# Design review: a nanobody against a Burkholderiales antibiotic biosynthesis monooxygenase

Target monooxygenase, possibly a single domain of the protein: MQYTVALQDFPEIPADVRQQAERRYGKTLEKALGGADEVGIAYRAWTNAEDSSEDELSADDRTQALRWQKAAMKAQTEGFNGLGEAPEAYFEIKLVR

Starting nanobody (VHH): EVQLVESGGGLVQPGGSLRLSCAASGFTLNIFSWIGWVRRAPGKGEELVARVNIGLGYTSYADSVKGRFTISADISKNTAYLQMNSLRVEDTAVYYCAKFRGRYTDIERGVEYWGQGTLVTVSS

Predicted starting complex, target first:
């Protein structure tokens, strides 16, 4: 499963700085989750969890979504490292087929 | 069944502060949840005031409230909060708690559960 990372809502950021932040974010995710395929699995579980009521979420999806949450918090810290303040900025994952 | 019950509204003078609470029942707020506040001023449409994803800490605010309002949630109390400081007359509105479907902010399609609203009046 392929994915892309895009830094959203960061004002007036040079393209090379944005791309470096996106790469830091993705690299941190892959290290934390065990590879690019594992990133896709965990992210899909996270989006399923966001879209589901508690009773509808499988145990496997819950486990993977929790792995995503922990990895994403770490990746968010690394991705924003060295950048100025942008309180609404965030990293967006898109699954690609 | 599912309910979102707001409290903390009332009459306050300009420059004052209020803290709104939104107690959820019939479901559990968790790290996956997007929850926030929508307001409707007299004669105006709905405005997304603030929202947060609890697990990632992502927040967004309407431009009109940035720096004055702070959204938060406490999973252990199944409750979301809106701290409103430096209130202005134009903040007068009914404030609704809203649980969103995923990360979508489209009020018409993106709200899964609505609260019944709490009135905030900012007036001398």
């Amino acid at each position: 499963m392929q994915y892309t990372v895009a830094l959203q809502d960061f004002p007036e950021i040079p393209a090379d700085v944005r791309q470096q932040a996106e790469r830091r974010y993705g690299k941190t995710l892959e290290k934390a989750l065990g590879g690019a395929d594992e990133v896709g699995i965990a992210y899909r579980a996270w989006t399923n969890a966001e879209d589901s009521s508690e009773d509808e979420l499988s145990a496997d999806d819950r486990t993977q979504a929790l792995r995503w949450q922990k990895a994403a918090m770490k990746a968010q810290t690394e991705g924003f490292n060295g950048l100025g303040e942008a309180p609404e900025a965030y990293f967006e994952i898109k699954l690609v087929r | 069944e599912v309910q979102l019950v707001e409290s903390g509204g009332g009459l306050v003078q300009p420059g004052g502060s209020l803290r709104l609470s939104c107690a959820a029942s019939g479901f559990t707020l968790n790290i996956f949840s997007w929850i926030g506040w929508v307001r409707r001023a007299p004669g105006k449409g709905e405005e997304l005031v603030a929202r947060v994803n609890i697990g990632l800490g992502y927040t967004s605010y309407a431009d009109s409230v940035k720096g004055r309002f702070t959204i938060s949630a406490d999973i252990s109390k199944n409750t979301a909060y809106l701290q409103m400081n430096s209130l202005r007359v134009e903040d007068t509105a009914v404030y609704y708690c809203a649980k969103f479907r995923g990360r979508y902010t489209d009020i018409e399609r993106g709200v899964e559960y609505w609260g019944q609203g709490t009135l905030v009046t900012v007036s001398s």

The site is mostly helical. On the target, W46, A49, L57, A65, L66 and M73 offer nonpolar surface, Q69 and Q76 offer hydrogen bonds, and E50, D51 and E54 form an acidic stretch. Strand residue Y90 and loop residue E88 extend the site.

In the starting binder, CDR1 sets I31 and F32 against the nonpolar surface, while N30 and W34 hydrogen-bond to target E54 and E50, respectively. CDR2 contributes G55, L56 and Y58. In CDR3, G102 and R103 engage target E50, and framework residues Y61 and K66 hold target E88.

Every structure and every effect on binding described here comes from computation, not experiment. Positions are numbered sequentially along each chain, without an antibody numbering scheme, and all swaps are in the binder.

## 1. T to S at position 28

Incorporating T to S at position 28 is predicted to reduce affinity. Binder T28, in CDR1, only grazes target E54, and the serine variant cannot be placed reliably on the target. Threonine's extra methyl may help shape the loop, but so faint a contact does not explain the loss. T28 stays.

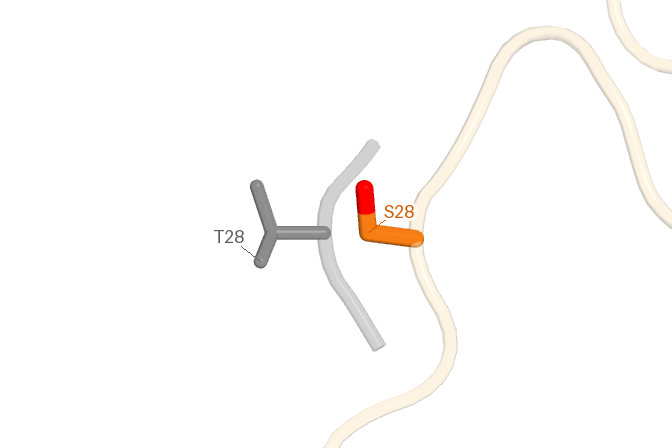
T to S at position 28, with the old side chain in gray and the new one in orange; target residues, blue in these close-ups, are too distant to appear here. Dashes in these pictures mark polar contacts in a single prediction; the text counts only contacts that most of the models share.

## 2. Y to N at position 58 and R to Q at position 101

This variant pairs Y to N at position 58 with R to Q at position 101. Predicted affinity for the target: much worse. In CDR2, Y58 hydrogen-bonds to target Q76 and rests against Q76 and Y90, while R101 in CDR3 just brushes target E50 and D51.

The variant has no dependable modelled complex. Losing the aromatic ring could be responsible, as could losing a positive charge near acidic residues, and the two cannot be separated. Neither swap is kept.

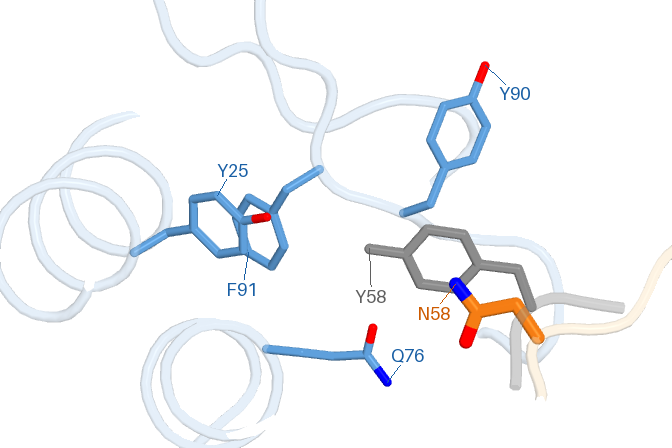
Y to N at position 58, overlaid on the earlier design's pose, with target Y25, Q76, Y90 and F91.

## 3. Y to G at position 58 and R to S at position 101

The expectation is that Y to G at position 58, with R to S at position 101, greatly weakens binding. Glycine removes the whole side chain that meets target Q76 and Y90, and serine removes the charge near target E50 and D51. How this variant would sit is unresolved, and again neither swap can be singled out. The starting sequence remains the working design.

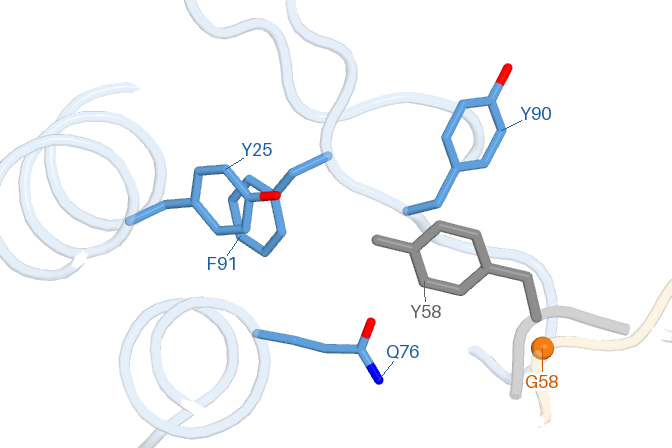
Y to G at position 58, superimposed on the earlier design's pose, beside target Y25, Q76, Y90 and F91.

## 4. F to W at position 100

What F to W at position 100 produces is far weaker predicted binding. F100, in CDR3, has no consistent contact with the target, yet the tryptophan variant finds no convincing placement. The contacts offer no explanation, though the larger ring might disturb the nanobody's own packing. F100 is retained.

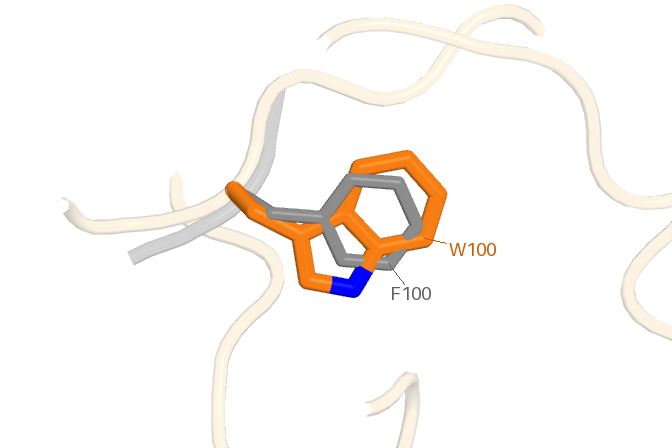
F to W at position 100, laid onto the earlier design's pose, with no target residue near enough to draw.

## 5. I to V at position 31

Judged against the working design, the variant with I to V at position 31 has a firmer predicted hold. In CDR1, I31 lies against target L66 and Q69, whereas valine, one carbon smaller, only skims target W46 and L66. Its binder neighbour F32, however, gains packing against target L66. The smaller side chain may leave that ring more room to settle. V31 enters the working design.

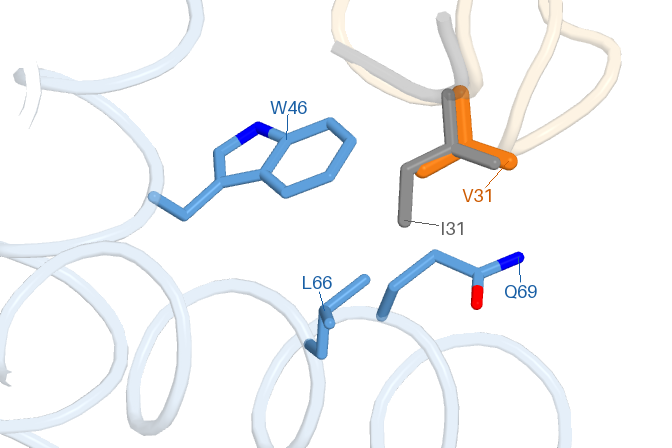
I to V at position 31, with target W46, L66 and Q69.

## 6. V to D at position 31

Incorporating V to D at position 31 is expected to reduce affinity sharply. Valine's light touch on target W46 and L66 gives way to a complex that cannot be modelled with confidence. Aspartate is similar in size but charged, and its carboxylate probably pays to shed water beside these nonpolar residues. V31 stays.

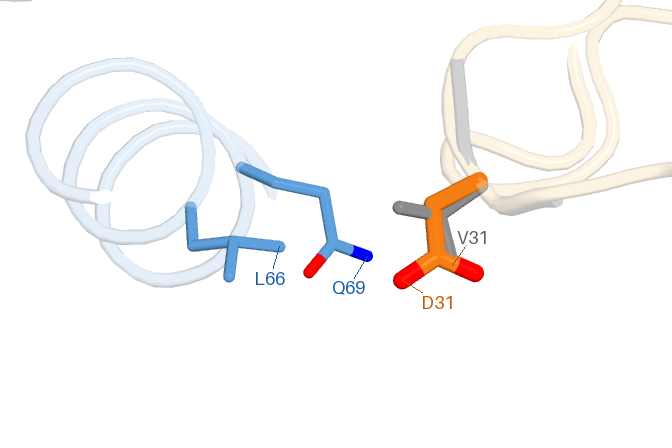
V to D at position 31, placed on the earlier design's pose, near target L66 and Q69.

## 7. N to Q at position 53

The swap is N to Q at position 53. Predicted affinity for the target: improved. This CDR2 residue leans on target W46 both before and after, so no new partner accounts for the gain. Glutamine keeps the amide and adds a methylene, which may let it fit the indole better or reach toward target E50. Q53 is carried forward.

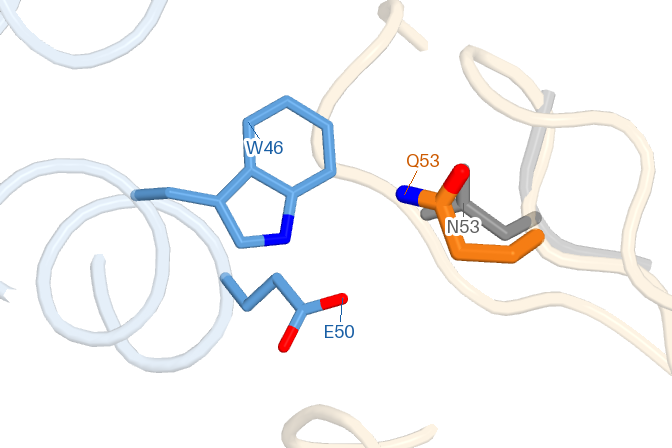
N to Q at position 53, alongside target W46 and E50.

## 8. L to W at position 56

The prediction is that L to W at position 56 weakens binding severely. In the working design, this CDR2 leucine nestles against target W46 and W68 and makes a backbone hydrogen bond to target Q76. With tryptophan, the binder's position becomes uncertain. The rigid, bulky indole probably does not fit the space that leucine fills. L56 is kept.

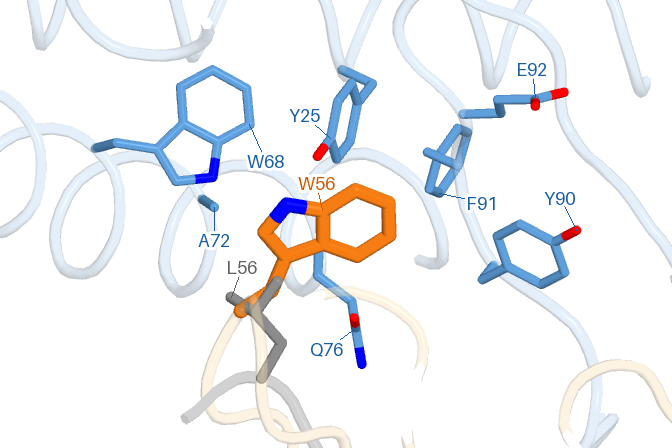
L to W at position 56, among target residues including W68, A72, Q76 and Y90.

## 9. Y to E at position 104 and T to S at position 105

What Y to E at position 104 and T to S at position 105 produce together is tighter modelled binding. Neither CDR3 position keeps a steady contact with the target, before or after. The change appears next door, where binder R103 gains packing against target T47 and E50 and a backbone hydrogen bond to target D51.

The pair may alter the loop so that it presents the arginine better, although neither swap can be credited alone. Both join the working design.

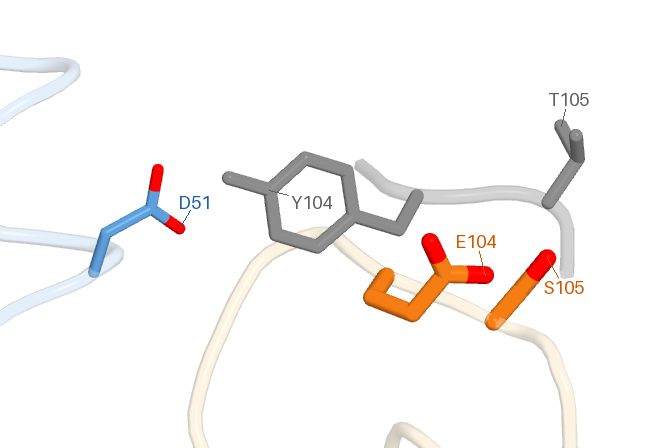
Y to E at position 104 and T to S at position 105, with target D51.

## 10. F to L at position 32

Against the working design, the variant with F to L at position 32 has a far looser predicted hold. Binder F32 sits in a nonpolar pocket formed by target W46, A49, A65 and L66. The leucine variant yields no trustworthy arrangement, which suggests that the pocket needs the breadth of a flat ring as well as hydrophobicity. F32 remains.

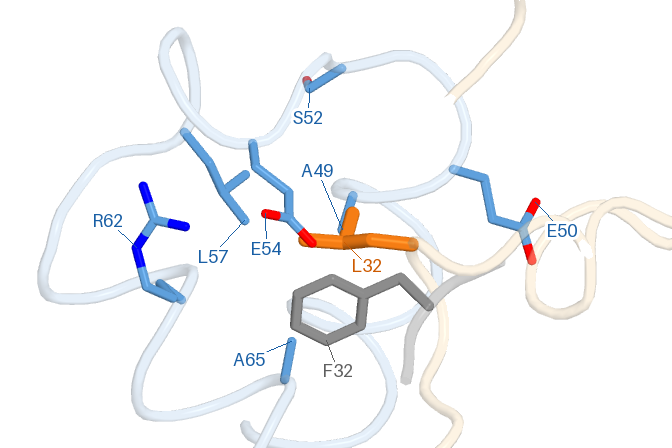
F to L at position 32, with target residues including A49, L57, R62 and A65.

## 11. F to W at position 32

Incorporating F to W at position 32 is predicted to lower affinity. Tryptophan keeps phenylalanine's partners and also reaches target E50, L57 and R62. Elsewhere, binder L56 picks up target A72, and binder R103 picks up target Y90.

There are losses too: a hydrogen bond that binder Q53 makes to target E50 in the working design, the packing of binder Y61 against target E88, and that of binder R103 against target T47. The larger ring seems to fit only by shifting the rest of the interface. The swap is dropped.

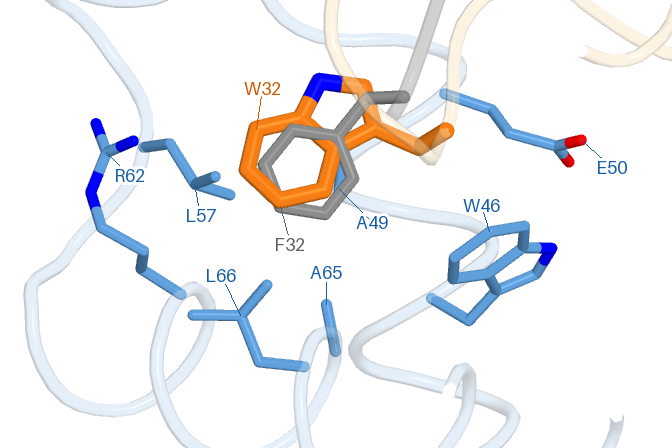
F to W at position 32, surrounded by target W46, A49, E50, L57, R62, A65 and L66.

## 12. Y to H at position 58

Here the swap is Y to H at position 58. Computed affinity for the target: improved. Histidine still lies against target Y90 but gives up tyrosine's hydrogen bond and packing with target Q76, so those contacts appear dispensable. A compact, polar ring may suit this spot, though the contacts alone do not explain the gain. The working design takes H58.

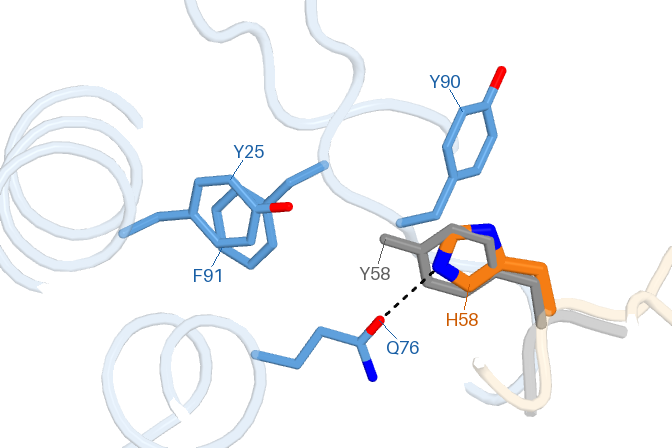
Y to H at position 58, with target Y25, Q76, Y90 and F91.

## 13. L to V at position 56

The expectation is that L to V at position 56 weakens binding by a wide margin. Leucine now rests against target W46, Q69 and M73 and keeps its backbone hydrogen bond to target Q76. Valine makes only glancing contact with target W46 and Q76, probably because it is too short to span this surface. A salt bridge gained between binder R103 and target E50 does not compensate, and L56 stays.

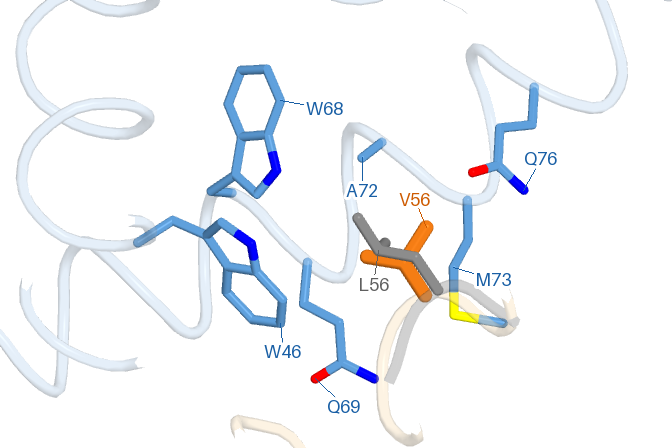
L to V at position 56, facing target W46, W68, Q69, A72, M73 and Q76.

## 14. R to G at position 103

What R to G at position 103 produces is weaker predicted binding. The CDR3 arginine lies along target T47, E50 and D51, with both a salt bridge and a backbone hydrogen bond to D51. Glycine scarcely reaches that aspartate. Binder G102 gains a main-chain hydrogen bond with the backbone of target E50, but this apparently cannot replace a long, positive side chain on an acidic surface. R103 is retained.

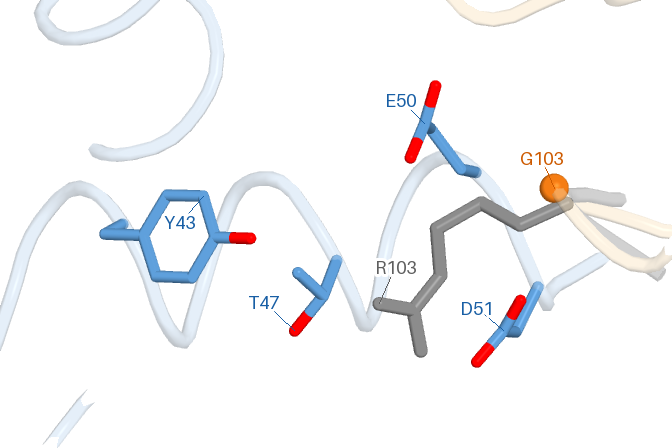
R to G at position 103, beside target Y43, T47, E50 and D51.

## 15. G to Y at position 55

Compared with the working design, the variant with G to Y at position 55 has a much looser modelled hold. G55, in CDR2, makes a backbone hydrogen bond to target Q69, and the tyrosine variant has no well-defined position on the target. Glycine may permit a close approach or a backbone turn that a side chain obstructs. G55 stays.

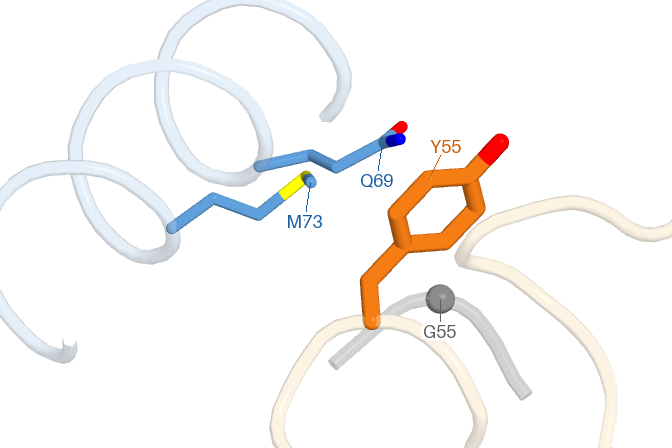
G to Y at position 55, with target Q69 and M73.

## 16. E to S at position 108

Incorporating E to S at position 108 is predicted to leave affinity about the same. Neither residue makes lasting contact with the target from this part of CDR3, so the negative charge probably lies too far from the acidic stretch to matter. The working design keeps E108.

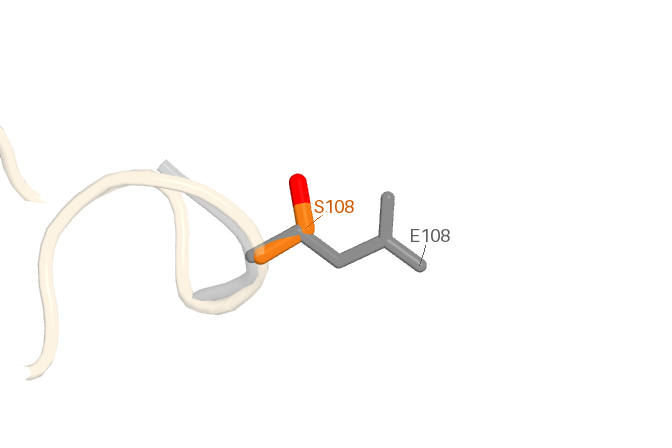
E to S at position 108, with no target residue close enough to show.

## 17. G to T at position 55

This variant carries G to T at position 55. Predicted affinity for the target: much worse. Glycine's backbone bonds to target Q69, but with threonine no reliable complex emerges. Threonine is much smaller than tyrosine and still fares badly, which suggests that the loop needs glycine's flexibility or has almost no room here. The swap is not kept.

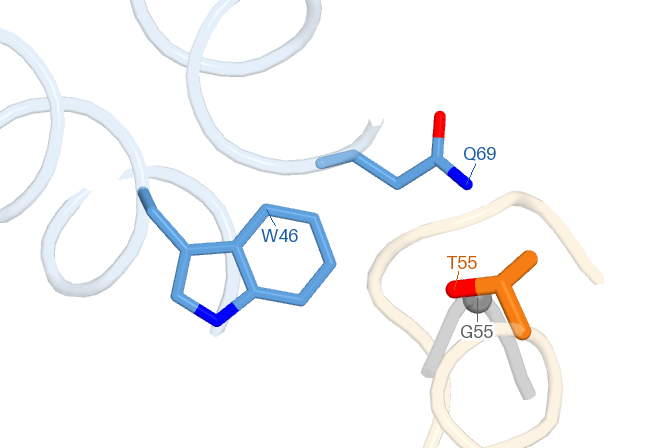
G to T at position 55, near target W46 and Q69.

## 18. F to I at position 32

The prediction is that F to I at position 32 greatly weakens binding. In the working design, the phenyl ring contacts target W46, A49, L57, R62, A65 and L66, while the isoleucine variant cannot be positioned with any certainty. As with leucine, a branched aliphatic chain seems unable to fill a pocket suited to a ring. F32 is kept.

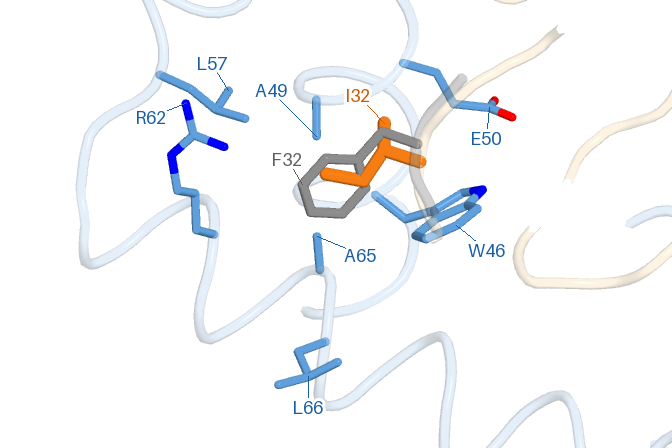
F to I at position 32, amid target W46, A49, E50, L57, R62, A65 and L66.

## 19. L to T at position 56

What L to T at position 56 produces is far weaker computed binding. Leucine covers target W46, Q69 and M73 and makes a backbone hydrogen bond to target Q76, whereas the threonine variant's placement is unsettled. Threonine is as short as valine and adds a hydroxyl, so it probably lacks both the reach and the nonpolar character needed here. L56 remains.

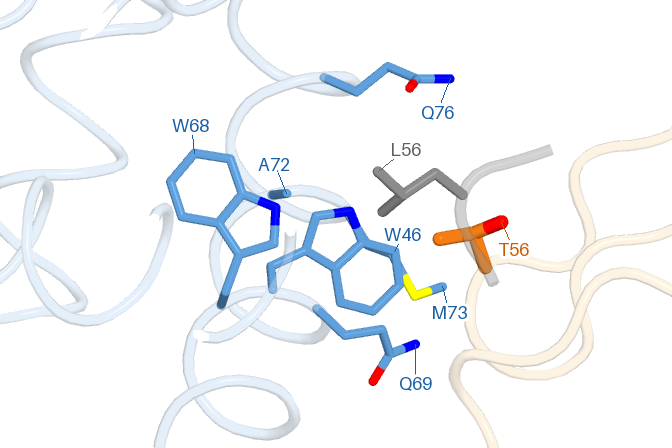
L to T at position 56, with target W46, W68, Q69, A72, M73 and Q76.

## The resulting design

The best design is the one reached in variant 12. It combines I to V at position 31, N to Q at position 53, Y to H at position 58, Y to E at position 104 and T to S at position 105. Its interface is modelled with confidence, and its predicted binding is far better than that of the starting nanobody.

Final sequence: EVQLVESGGGLVQPGGSLRLSCAASGFTLNVFSWIGWVRRAPGKGEELVARVQIGLGHTSYADSVKGRFTISADISKNTAYLQMNSLRVEDTAVYYCAKFRGRESDIERGVEYWGQGTLVTVSS

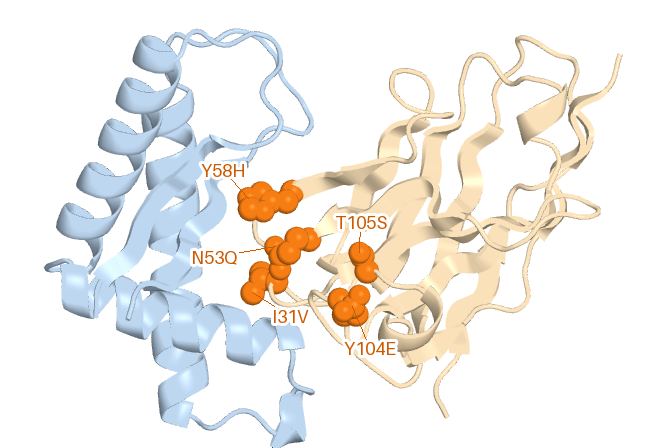
The whole final complex, with the target in pale blue, the binder in pale orange and the side chains that differ from the start as orange spheres.

## What this target wants from a binder

The predictions favor a closely fitted nonpolar core around target W46. Binder position 32 does best with phenylalanine, which fills the pocket running from target W46 and A49 to A65 and L66. Tryptophan there is worse, and leucine and isoleucine are far worse. Binder position 56 calls for leucine against target W46, Q69 and M73, with both shorter and bulkier replacements strongly disfavored. Beside it, position 55 is best left as glycine, its backbone bonded to target Q69.

Around that core, modest swaps in the binder are favored: a small nonpolar valine at 31, glutamine at 53 against target W46, and histidine at 58 against target Y90. Arginine at binder position 103 suits target E50 and D51, and appears better seated when followed by E104 and S105 together. Binder W34 keeps its hydrogen bond to target E50, and binder Y61 and K66 keep their contacts with target E88, though no variant tests these positions.

The predictions argue against aspartate at binder position 31, serine at 28, tryptophan at 100, and removing the ring at 58 together with the arginine at 101. They also favor judging a swap by the whole interface, since a side chain that touches more of the target can cost contacts elsewhere, and one that touches less may help its neighbour fit.